Mutating a nanobody against a RelE/ParE family toxin

The target is a type II toxin-antitoxin system RelE/ParE family toxin from Roseburia inulinivorans.

Target sequence: MFKIIFYEDKNGKCELQRYLIELKRKADNGNKNARINLNKIVAYIDMLEEMGTRIGEPITKHLYGEIWELRPQGNRILYAYYENDTFILLHHFKKKTRKTPKRELEKAVNNLQDYRERMEK

Starting nanobody, numbered sequentially along the chain: QVKLEESGGGLVQAGRSLRLSCAASEHLSSFKFMGWFRQAPGKERESVAVIVSEDDEGSYADSVKGRFTISRDNAKKTLYLQMNSLKPEDTAVYYCAALLKRGSRYLSWGQGTQVTVSS

The two are predicted to dock like this:
């Protein structure tokens, strides 16, 4: 069993949480695609918490360096392992291409560096 | 307590098909997640195909995409894995797994069914 942490920037903002709240609102208003999307994201995060990276494809995949990717259809969540059996969910984006754009990977790397800087002080 | 029982495994020639079944003790709407996993001798268990509640489409590992299809029959409380164009590399014990919407946060696992693909 692993711990899951949602990355927050220095202002306490969490883009993934904001996105999930938006999906919940749409789903409550009858949007079937938002409901399915929300259910996939939650289930995939739960599977990461249960099994870590061992669960493999189609749920998760290693991308580059320390960065891994959860793959709920239509969405990507970039995450990394941090010490003490903890995963940090770093960055979310909607999937538009098969390969993860370099800019999205760079955001995840930058967010991981920001997290380490603030938590290691 | 969720019970899952796999069936349909066996010995089959490469290029042929098998359909695996997983009978659940609960209505399938009770699960946020169901899936098929496999473990070959000397290897770690790996995911093969998964399906999320209310979604009609499954998701697949690259190694089986286009050959395997996950589906469910709610009336029979049964999850299926249709395995076409089988390869010797598909030889493994196949496990059904499910995660409840409520209650336990742990995956429930079946006992597994052996699939052996001969060349």
């Amino acid at each position: 069993m692993f711990k899951i942490i949602f990355y927050e920037d220095k202002n306490g903002k969490c883009e993934l949480q904001r996105y999930l709240i938006e999906l919940k609102r749409k789903a409550d208003n009858g949007n079937k695609n938002a409901r399915i999307n929300l259910n996939k994201i939650v289930a995939y995060i739960d599977m990461l918490e249960e099994m870590g990276t061992r669960i493999g494809e189609p749920i998760t995949k290693h991308l580059y360096g320390e960065i891994w990717e959860l793959r709920p259809q239509g969405n990507r969540i970039l995450y990394a392992y941090y010490e003490n059996d903890t995963f940090i969910l770093l960055h979310h984006f909607k999937k538009k291409t098969r390969k993860t754009p370099k800019r999205e990977l760079e955001k995840a790397v930058n967010n991981l560096q920001d997290y380490r800087e603030r938590m290691e002080k | 307590q969720v019970k899952l029982e796999e069936s349909g495994g066996g010995l089959v020639q490469a290029g042929r098909s098998l359909r695996l079944s997983c009978a659940a003790s609960e209505h399938l709407s009770s699960f946020k997640f169901m899936g098929w996993f496999r473990q070959a001798p000397g290897k770690e268990r790996e995911s093969v195909a998964v399906i999320v509640s209310e979604d009609d489409e499954g998701s697949y590992a690259d190694s089986v995409k286009g050959r395997f299809t996950i589906s469910r029959d709610n009336a029979k409380k049964t999850l299926y894995l249709q395995m076409n164009s089988l390869k010797p590399e598909d030889t493994a014990v196949y496990y059904c797994a499910a995660l409840l919407k409520r209650g336990s946060r742990y995956l429930s696992w079946g006992q597994g069914t052996q699939v052996t693909v001969s060349s």

Every structure and outcome here is computed rather than measured.

Is the nanobody predicted to bind worse with K32R and R105K? Result: No, about the same. Position 32 in CDR1 keeps its salt bridge to the target's Asp46, and position 105 in CDR3 keeps its own to Glu49. Both swaps preserve positive charge, and added contacts with the target's Val42, Ala43 and Met1 bring no evident benefit. The parent sequence stays.

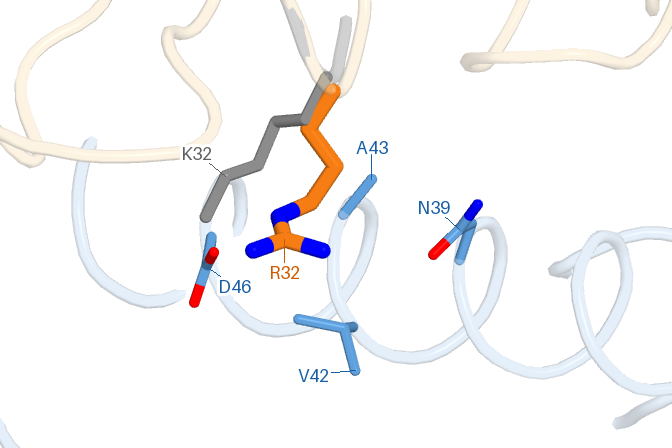
K32R beside target residues Asn39, Val42, Ala43 and Asp46, with the old side chain gray, the new one orange and the target's residues blue. These views use one predicted model apiece and draw its polar contacts as dashes; some don't hold up in repeat predictions, and the text doesn't count them.

Would ordering R102D give me a better binder? Result: No, a predicted equivalent. Neither side chain at this CDR3 position holds a steady contact with the target, which may be why reversing the charge matters so little. The mutation is left behind.

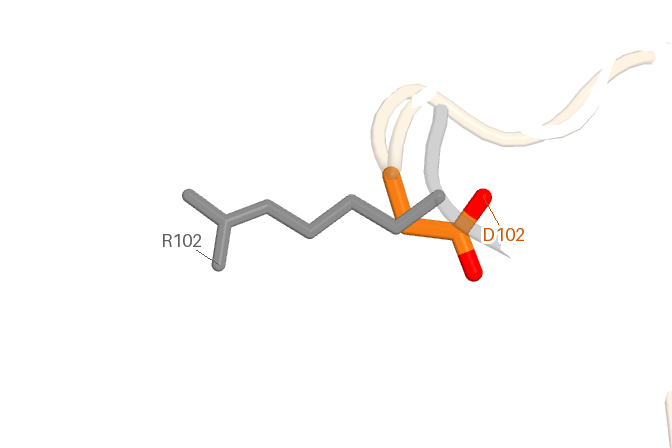
R102D, with no target residue near enough to draw.

Do E54R, Y106S and L107Y favour binding or disfavour it? Result: They are predicted to disfavour it, and the mutant cannot be placed reliably on the target. In the parent, CDR2's Glu54 pairs with the target's Arg35, so arginine there could repel. In CDR3, Tyr106 rests against the target's Met1 and Glu50, and Leu107 against Met47, Glu50 and Met51. The blame cannot be divided among the three.

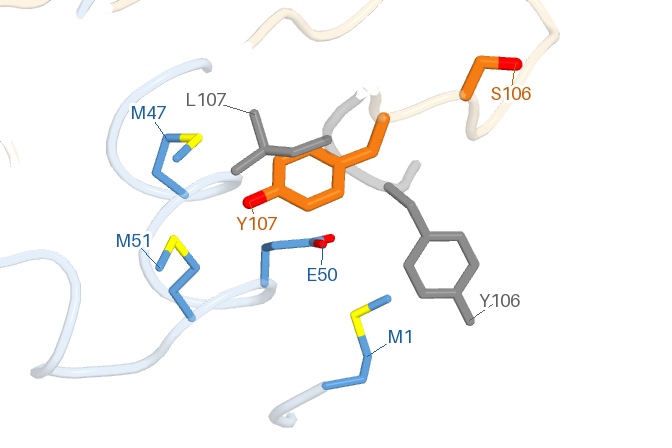
L107Y and Y106S, overlaid on the parent's pose, with target residues Met1, Met47, Glu50 and Met51.

Is the V50W and E54D mutant a gain or a loss? Result: A predicted loss. Asp54 keeps the salt bridge to the target's Arg35 and the hydrogen bond to Asn39. Trp50 in CDR2 reaches beyond the target's Ile59 to Tyr44 and Pro58, but the binder's Phe33 and Ser59 lose their contacts with Ile59 and Pro58. The large ring may crowd its neighbours, though it is not tested alone.

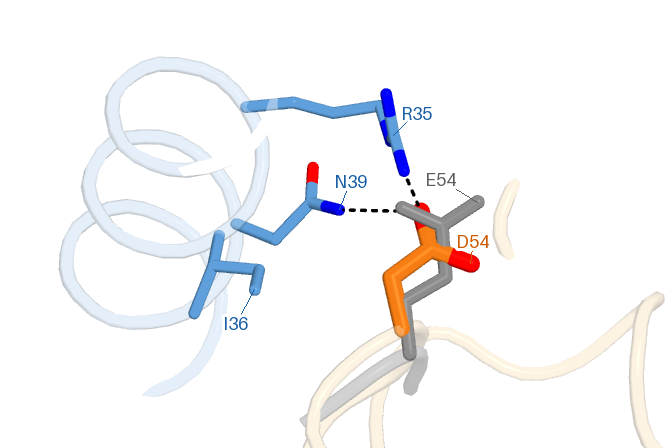
E54D with target residues Arg35, Ile36 and Asn39.

Should I prioritize F33Y, E54P and S59A? Result: No, predicted binding falls. Tyr33 in CDR1 still meets the target's Met47 and Ile59, and Ala59 in CDR2 still meets Pro58. Pro54, however, can form neither the salt bridge to the target's Arg35 nor the hydrogen bond to Asn39, a plausible cost.

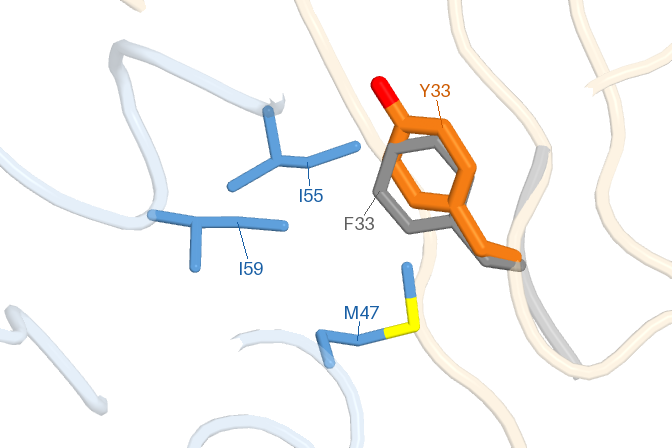
F33Y, with the parent overlaid on the mutant's pose, and target residues Met47, Ile55 and Ile59.

With E54G and D55F, does the binder become less sticky? Result: Yes, in the prediction, and no dependable pose emerges. The parent's two CDR2 acids pair with the target's Arg35 and Lys40. Removing both probably leaves this positive patch without a partner, so the parent sequence stands.

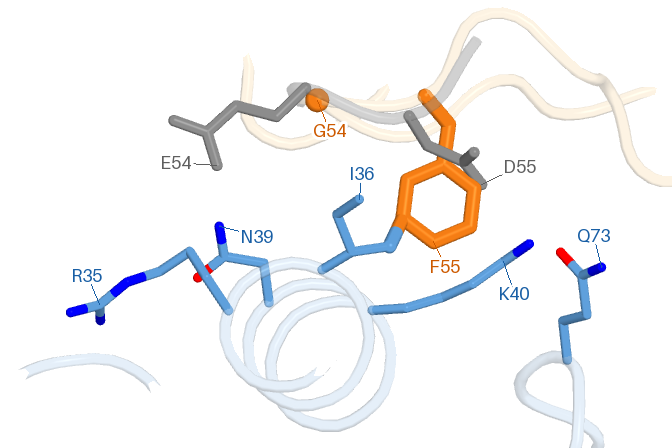
D55F and E54G with target residues Arg35, Ile36, Asn39, Lys40 and Gln73.

Is binding worse after F33L, R102D and G103R? Result: No, it is predicted to be far better. Where Phe33 touched the target's Met47 and Ile59, Leu33 settles against Ala43, Tyr44 and Met47. The binder's Val50 also gains Tyr44, and Leu99 gains Met47. A smaller hydrophobic side chain may let the surfaces fit more closely. Neither CDR3 mutation makes a steady contact here, and R102D alone was neutral, but the effects of F33L and G103R cannot be separated. All three enter the parent sequence.

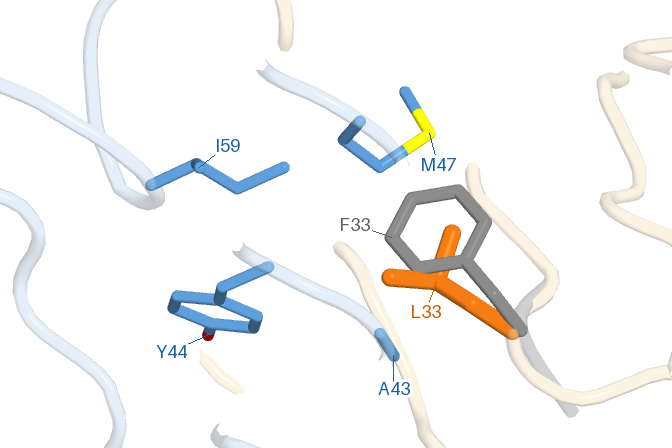
F33L with target residues Ala43, Tyr44, Met47 and Ile59.

Would ordering S53Q and R105N give me a better binder? Result: No, the modelled binding is equivalent. Position 53 in CDR2 only grazes the target's Asn39 either way. Asn105 trades the salt bridge to the target's Glu49 for a hydrogen bond and touches Asp46 and Glu50, suggesting that a neutral polar residue can serve here. Neither mutation is kept.

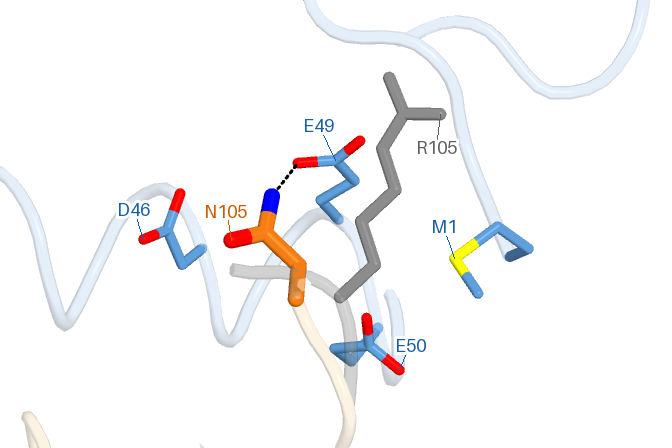
R105N with target residues Met1, Asp46, Glu49 and Glu50.

Does D55S favour binding or disfavour it? Result: Neither, according to the prediction. Serine gives up the salt bridge to the target's Lys40 and only brushes it and Ile36. That charge pair seems dispensable, perhaps because water competes for it. The parent keeps Asp55.

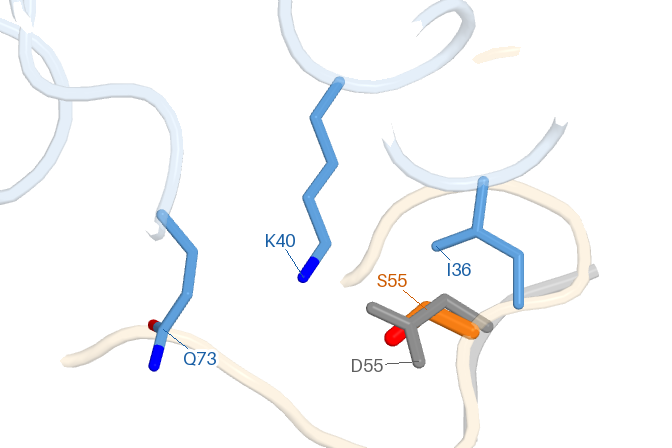
D55S with target residues Ile36, Lys40 and Gln73.

Is L33K a gain or a loss? Result: A large predicted loss, with no trustworthy pose. This mutation comes alone, so position 33 clearly matters. Leucine sits against the target's Ala43, Tyr44 and Met47, and lysine would probably have to bury a charge on that hydrophobic surface.

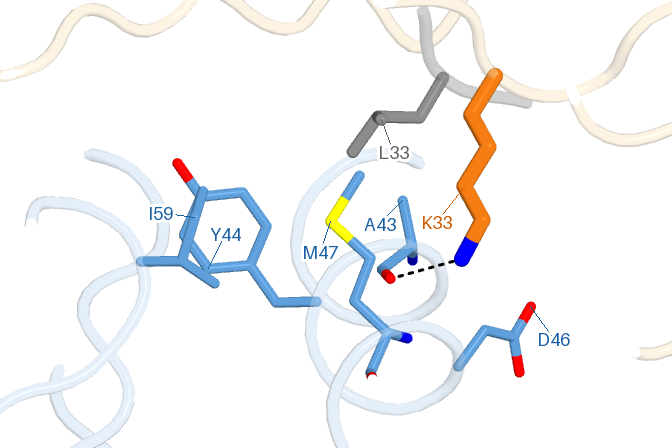
L33K with target residues Ala43, Tyr44, Asp46, Met47 and Ile59.

Should I prioritize L99R, S104K and L107H? Result: No, predicted binding falls sharply. In CDR3, Arg99 gains a salt bridge to the target's Glu50, but both replaced leucines lose their contact with Met47. His107 only skims the target's Glu50 and Met51, and Lys104 finds no steady partner. The framework's Phe37 and Trp109 also let go of Met51. The new charge pair apparently cannot repay the lost hydrophobic packing.

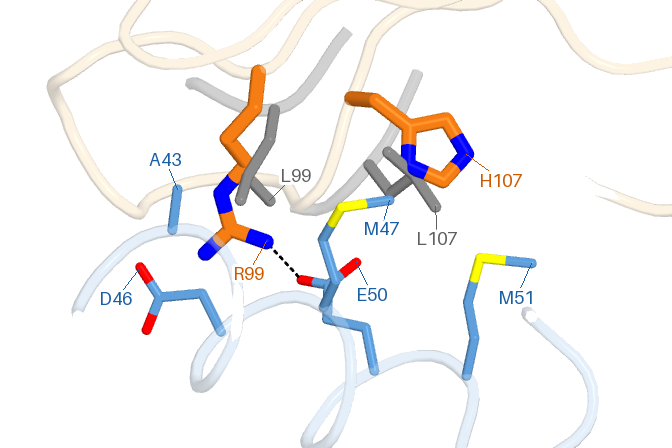
L99R and L107H with target residues Ala43, Asp46, Met47, Glu50 and Met51.

With L33Y, S53G and R105L, does the binder become less sticky? Result: Yes, far less in the prediction, and its placement is uncertain. Tyrosine restores a bulky ring where leucine fits against the target's Ala43, Tyr44 and Met47, although an earlier mutant did dock with Tyr33. Leu105 cannot pair with the target's Glu49, and Gly53 may loosen CDR2. Any of these could contribute.

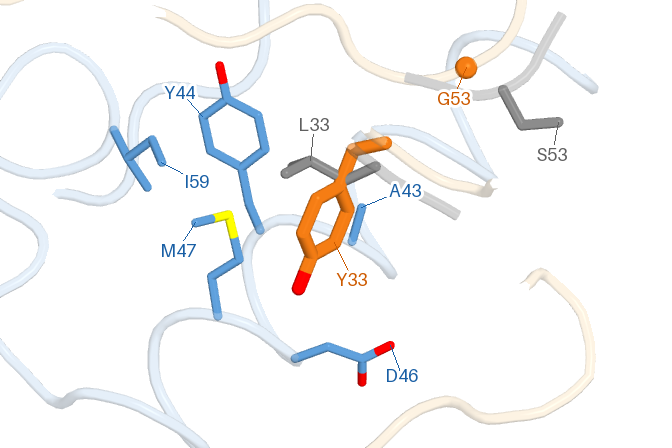
L33Y and S53G with target residues Ala43, Tyr44, Asp46, Met47 and Ile59.

Is this a worse binder after K32N, L99I and L107K? Result: Yes, it is predicted to bind far worse. Asn32 drops the salt bridge to the target's Asp46 and hydrogen bonds to the backbone of Asn39. Ile99 stays on the target's Met47, but Lys107 leaves Met47 and Met51 and pairs with Glu49. Again, a mutant that exchanges methionine packing for a salt bridge fares badly, though the change at position 32 may share the blame.

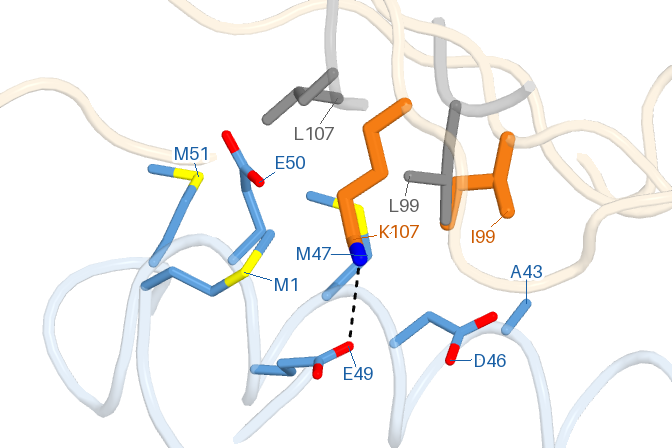
L107K and L99I with target residues Met1, Ala43, Asp46, Met47, Glu49, Glu50 and Met51.

Would ordering L100P give me a better binder? Result: Yes, a better one by prediction. Neither residue steadily touches the target, so contacts do not explain the gain. Proline restricts the backbone and may hold CDR3 in a useful shape. Pro100 joins the parent sequence.

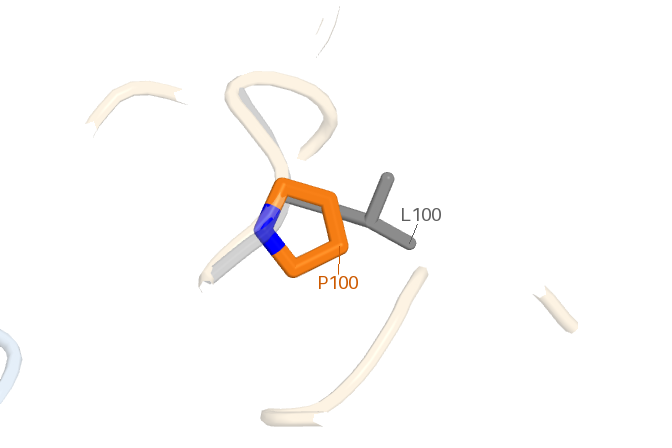
L100P, with no target residue within drawing range.

Do V52T and Y106S favour binding or disfavour it? Result: They are predicted to favour it. Thr52 in CDR2 keeps valine's contact with the target's Lys40, adding a hydroxyl at nearly the same size. Ser106 gives up tyrosine's contact with the target's Met1 and just grazes Glu50. Meanwhile, the binder's Leu107 regains a backbone hydrogen bond to Glu50, and Lys32 packs against Asp46. The benefit may come through these neighbours, and both mutations are carried forward.

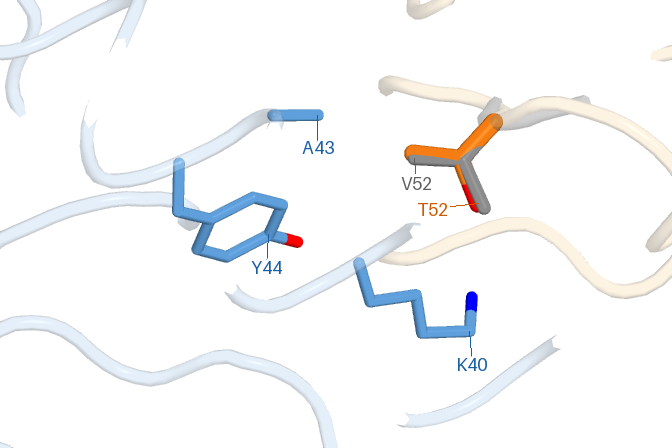
V52T with target residues Lys40, Ala43 and Tyr44.

Is the K32M and T52Y mutant a gain or a loss? Result: A large predicted loss. Met32 still touches the target's Ala43 but cannot form the salt bridge to Asp46. Tyr52 stays on the target's Lys40, though its bulk may shift the binder: Val50 loses the target's Tyr44, Leu99 loses Glu50, and Arg103 loses a salt bridge it makes to Glu49 in the current parent.

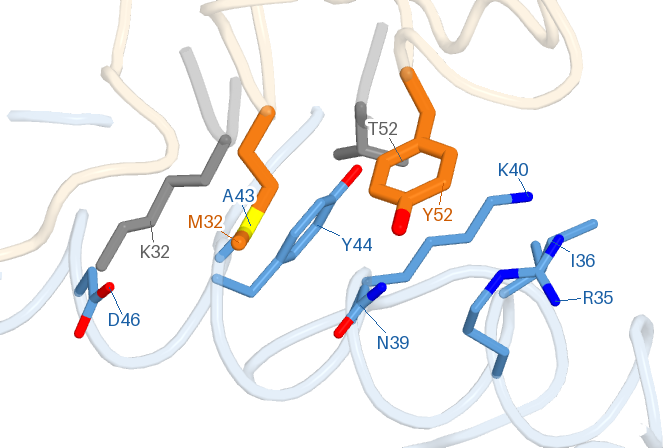
T52Y and K32M with target residues Arg35, Ile36, Asn39, Lys40, Ala43, Tyr44 and Asp46.

Should I prioritize V50A, T52E and S106W? Result: No, predicted binding drops steeply, and the model finds no convincing pose. Alanine shortens the side chain lying against the target's Tyr44 and Ile59, glutamate puts a longer, charged group beside Lys40, and tryptophan returns bulk to position 106. Their separate effects are unknown.

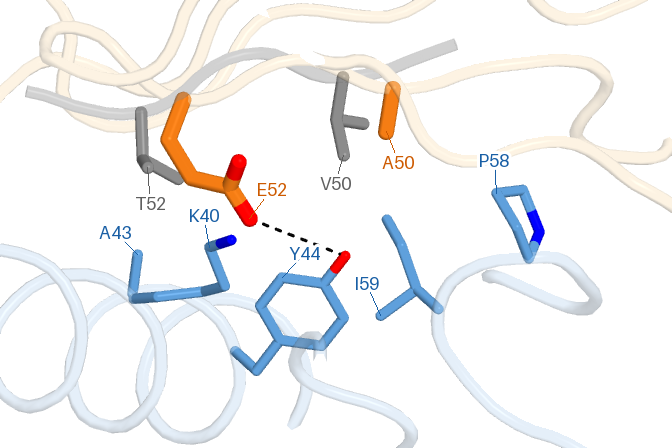
T52E and V50A with target residues Lys40, Ala43, Tyr44, Pro58 and Ile59.

The best design carries F33L, V52T, L100P, R102D, G103R and Y106S. It has a confidently modelled interface and is predicted to bind far better than the starting nanobody.

Final sequence: QVKLEESGGGLVQAGRSLRLSCAASEHLSSFKLMGWFRQAPGKERESVAVITSEDDEGSYADSVKGRFTISRDNAKKTLYLQMNSLKPEDTAVYYCAALPKDRSRSLSWGQGTQVTVSS

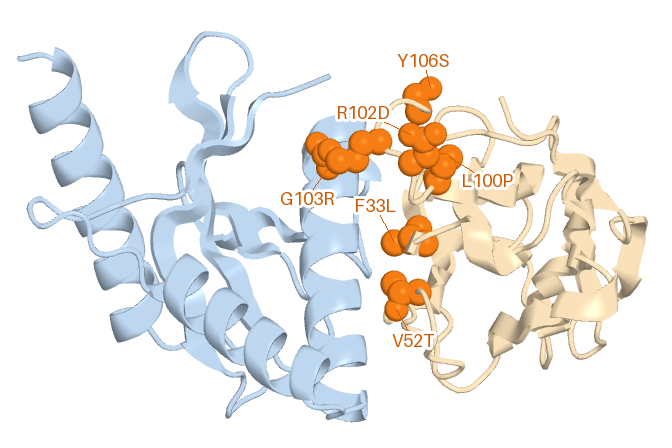
The final complex, with the target pale blue, the binder pale orange and side chains that differ from the start as orange spheres.

The predictions favour a binder that covers the target's helical patch of Ala43, Tyr44, Met47 and Met51 with medium-sized hydrophobic side chains. Leucines at binder positions 33, 99 and 107 do this, supported by Val50 and the framework's Phe37 and Trp109. Alongside, the binder's Ser47 hydrogen bonds to the target's backbone from Ile55 to Glu57.

Around that core, the preferred design matches charges: binder Lys32 with target Asp46, Arg103 with Asp46 and Glu49, and Glu54 with Arg35. Every mutant that changes Glu54 or removes the charge at 32 fares worse, though always alongside other mutations, while the charges at 55 and 105 appear optional. The models also favour proline at 100, and threonine at 52 together with serine at 106. They argue against charge at 33, against trading the leucines at 99 and 107 for polar or charged residues, and, more tentatively, against large rings at 33, 50 and 52.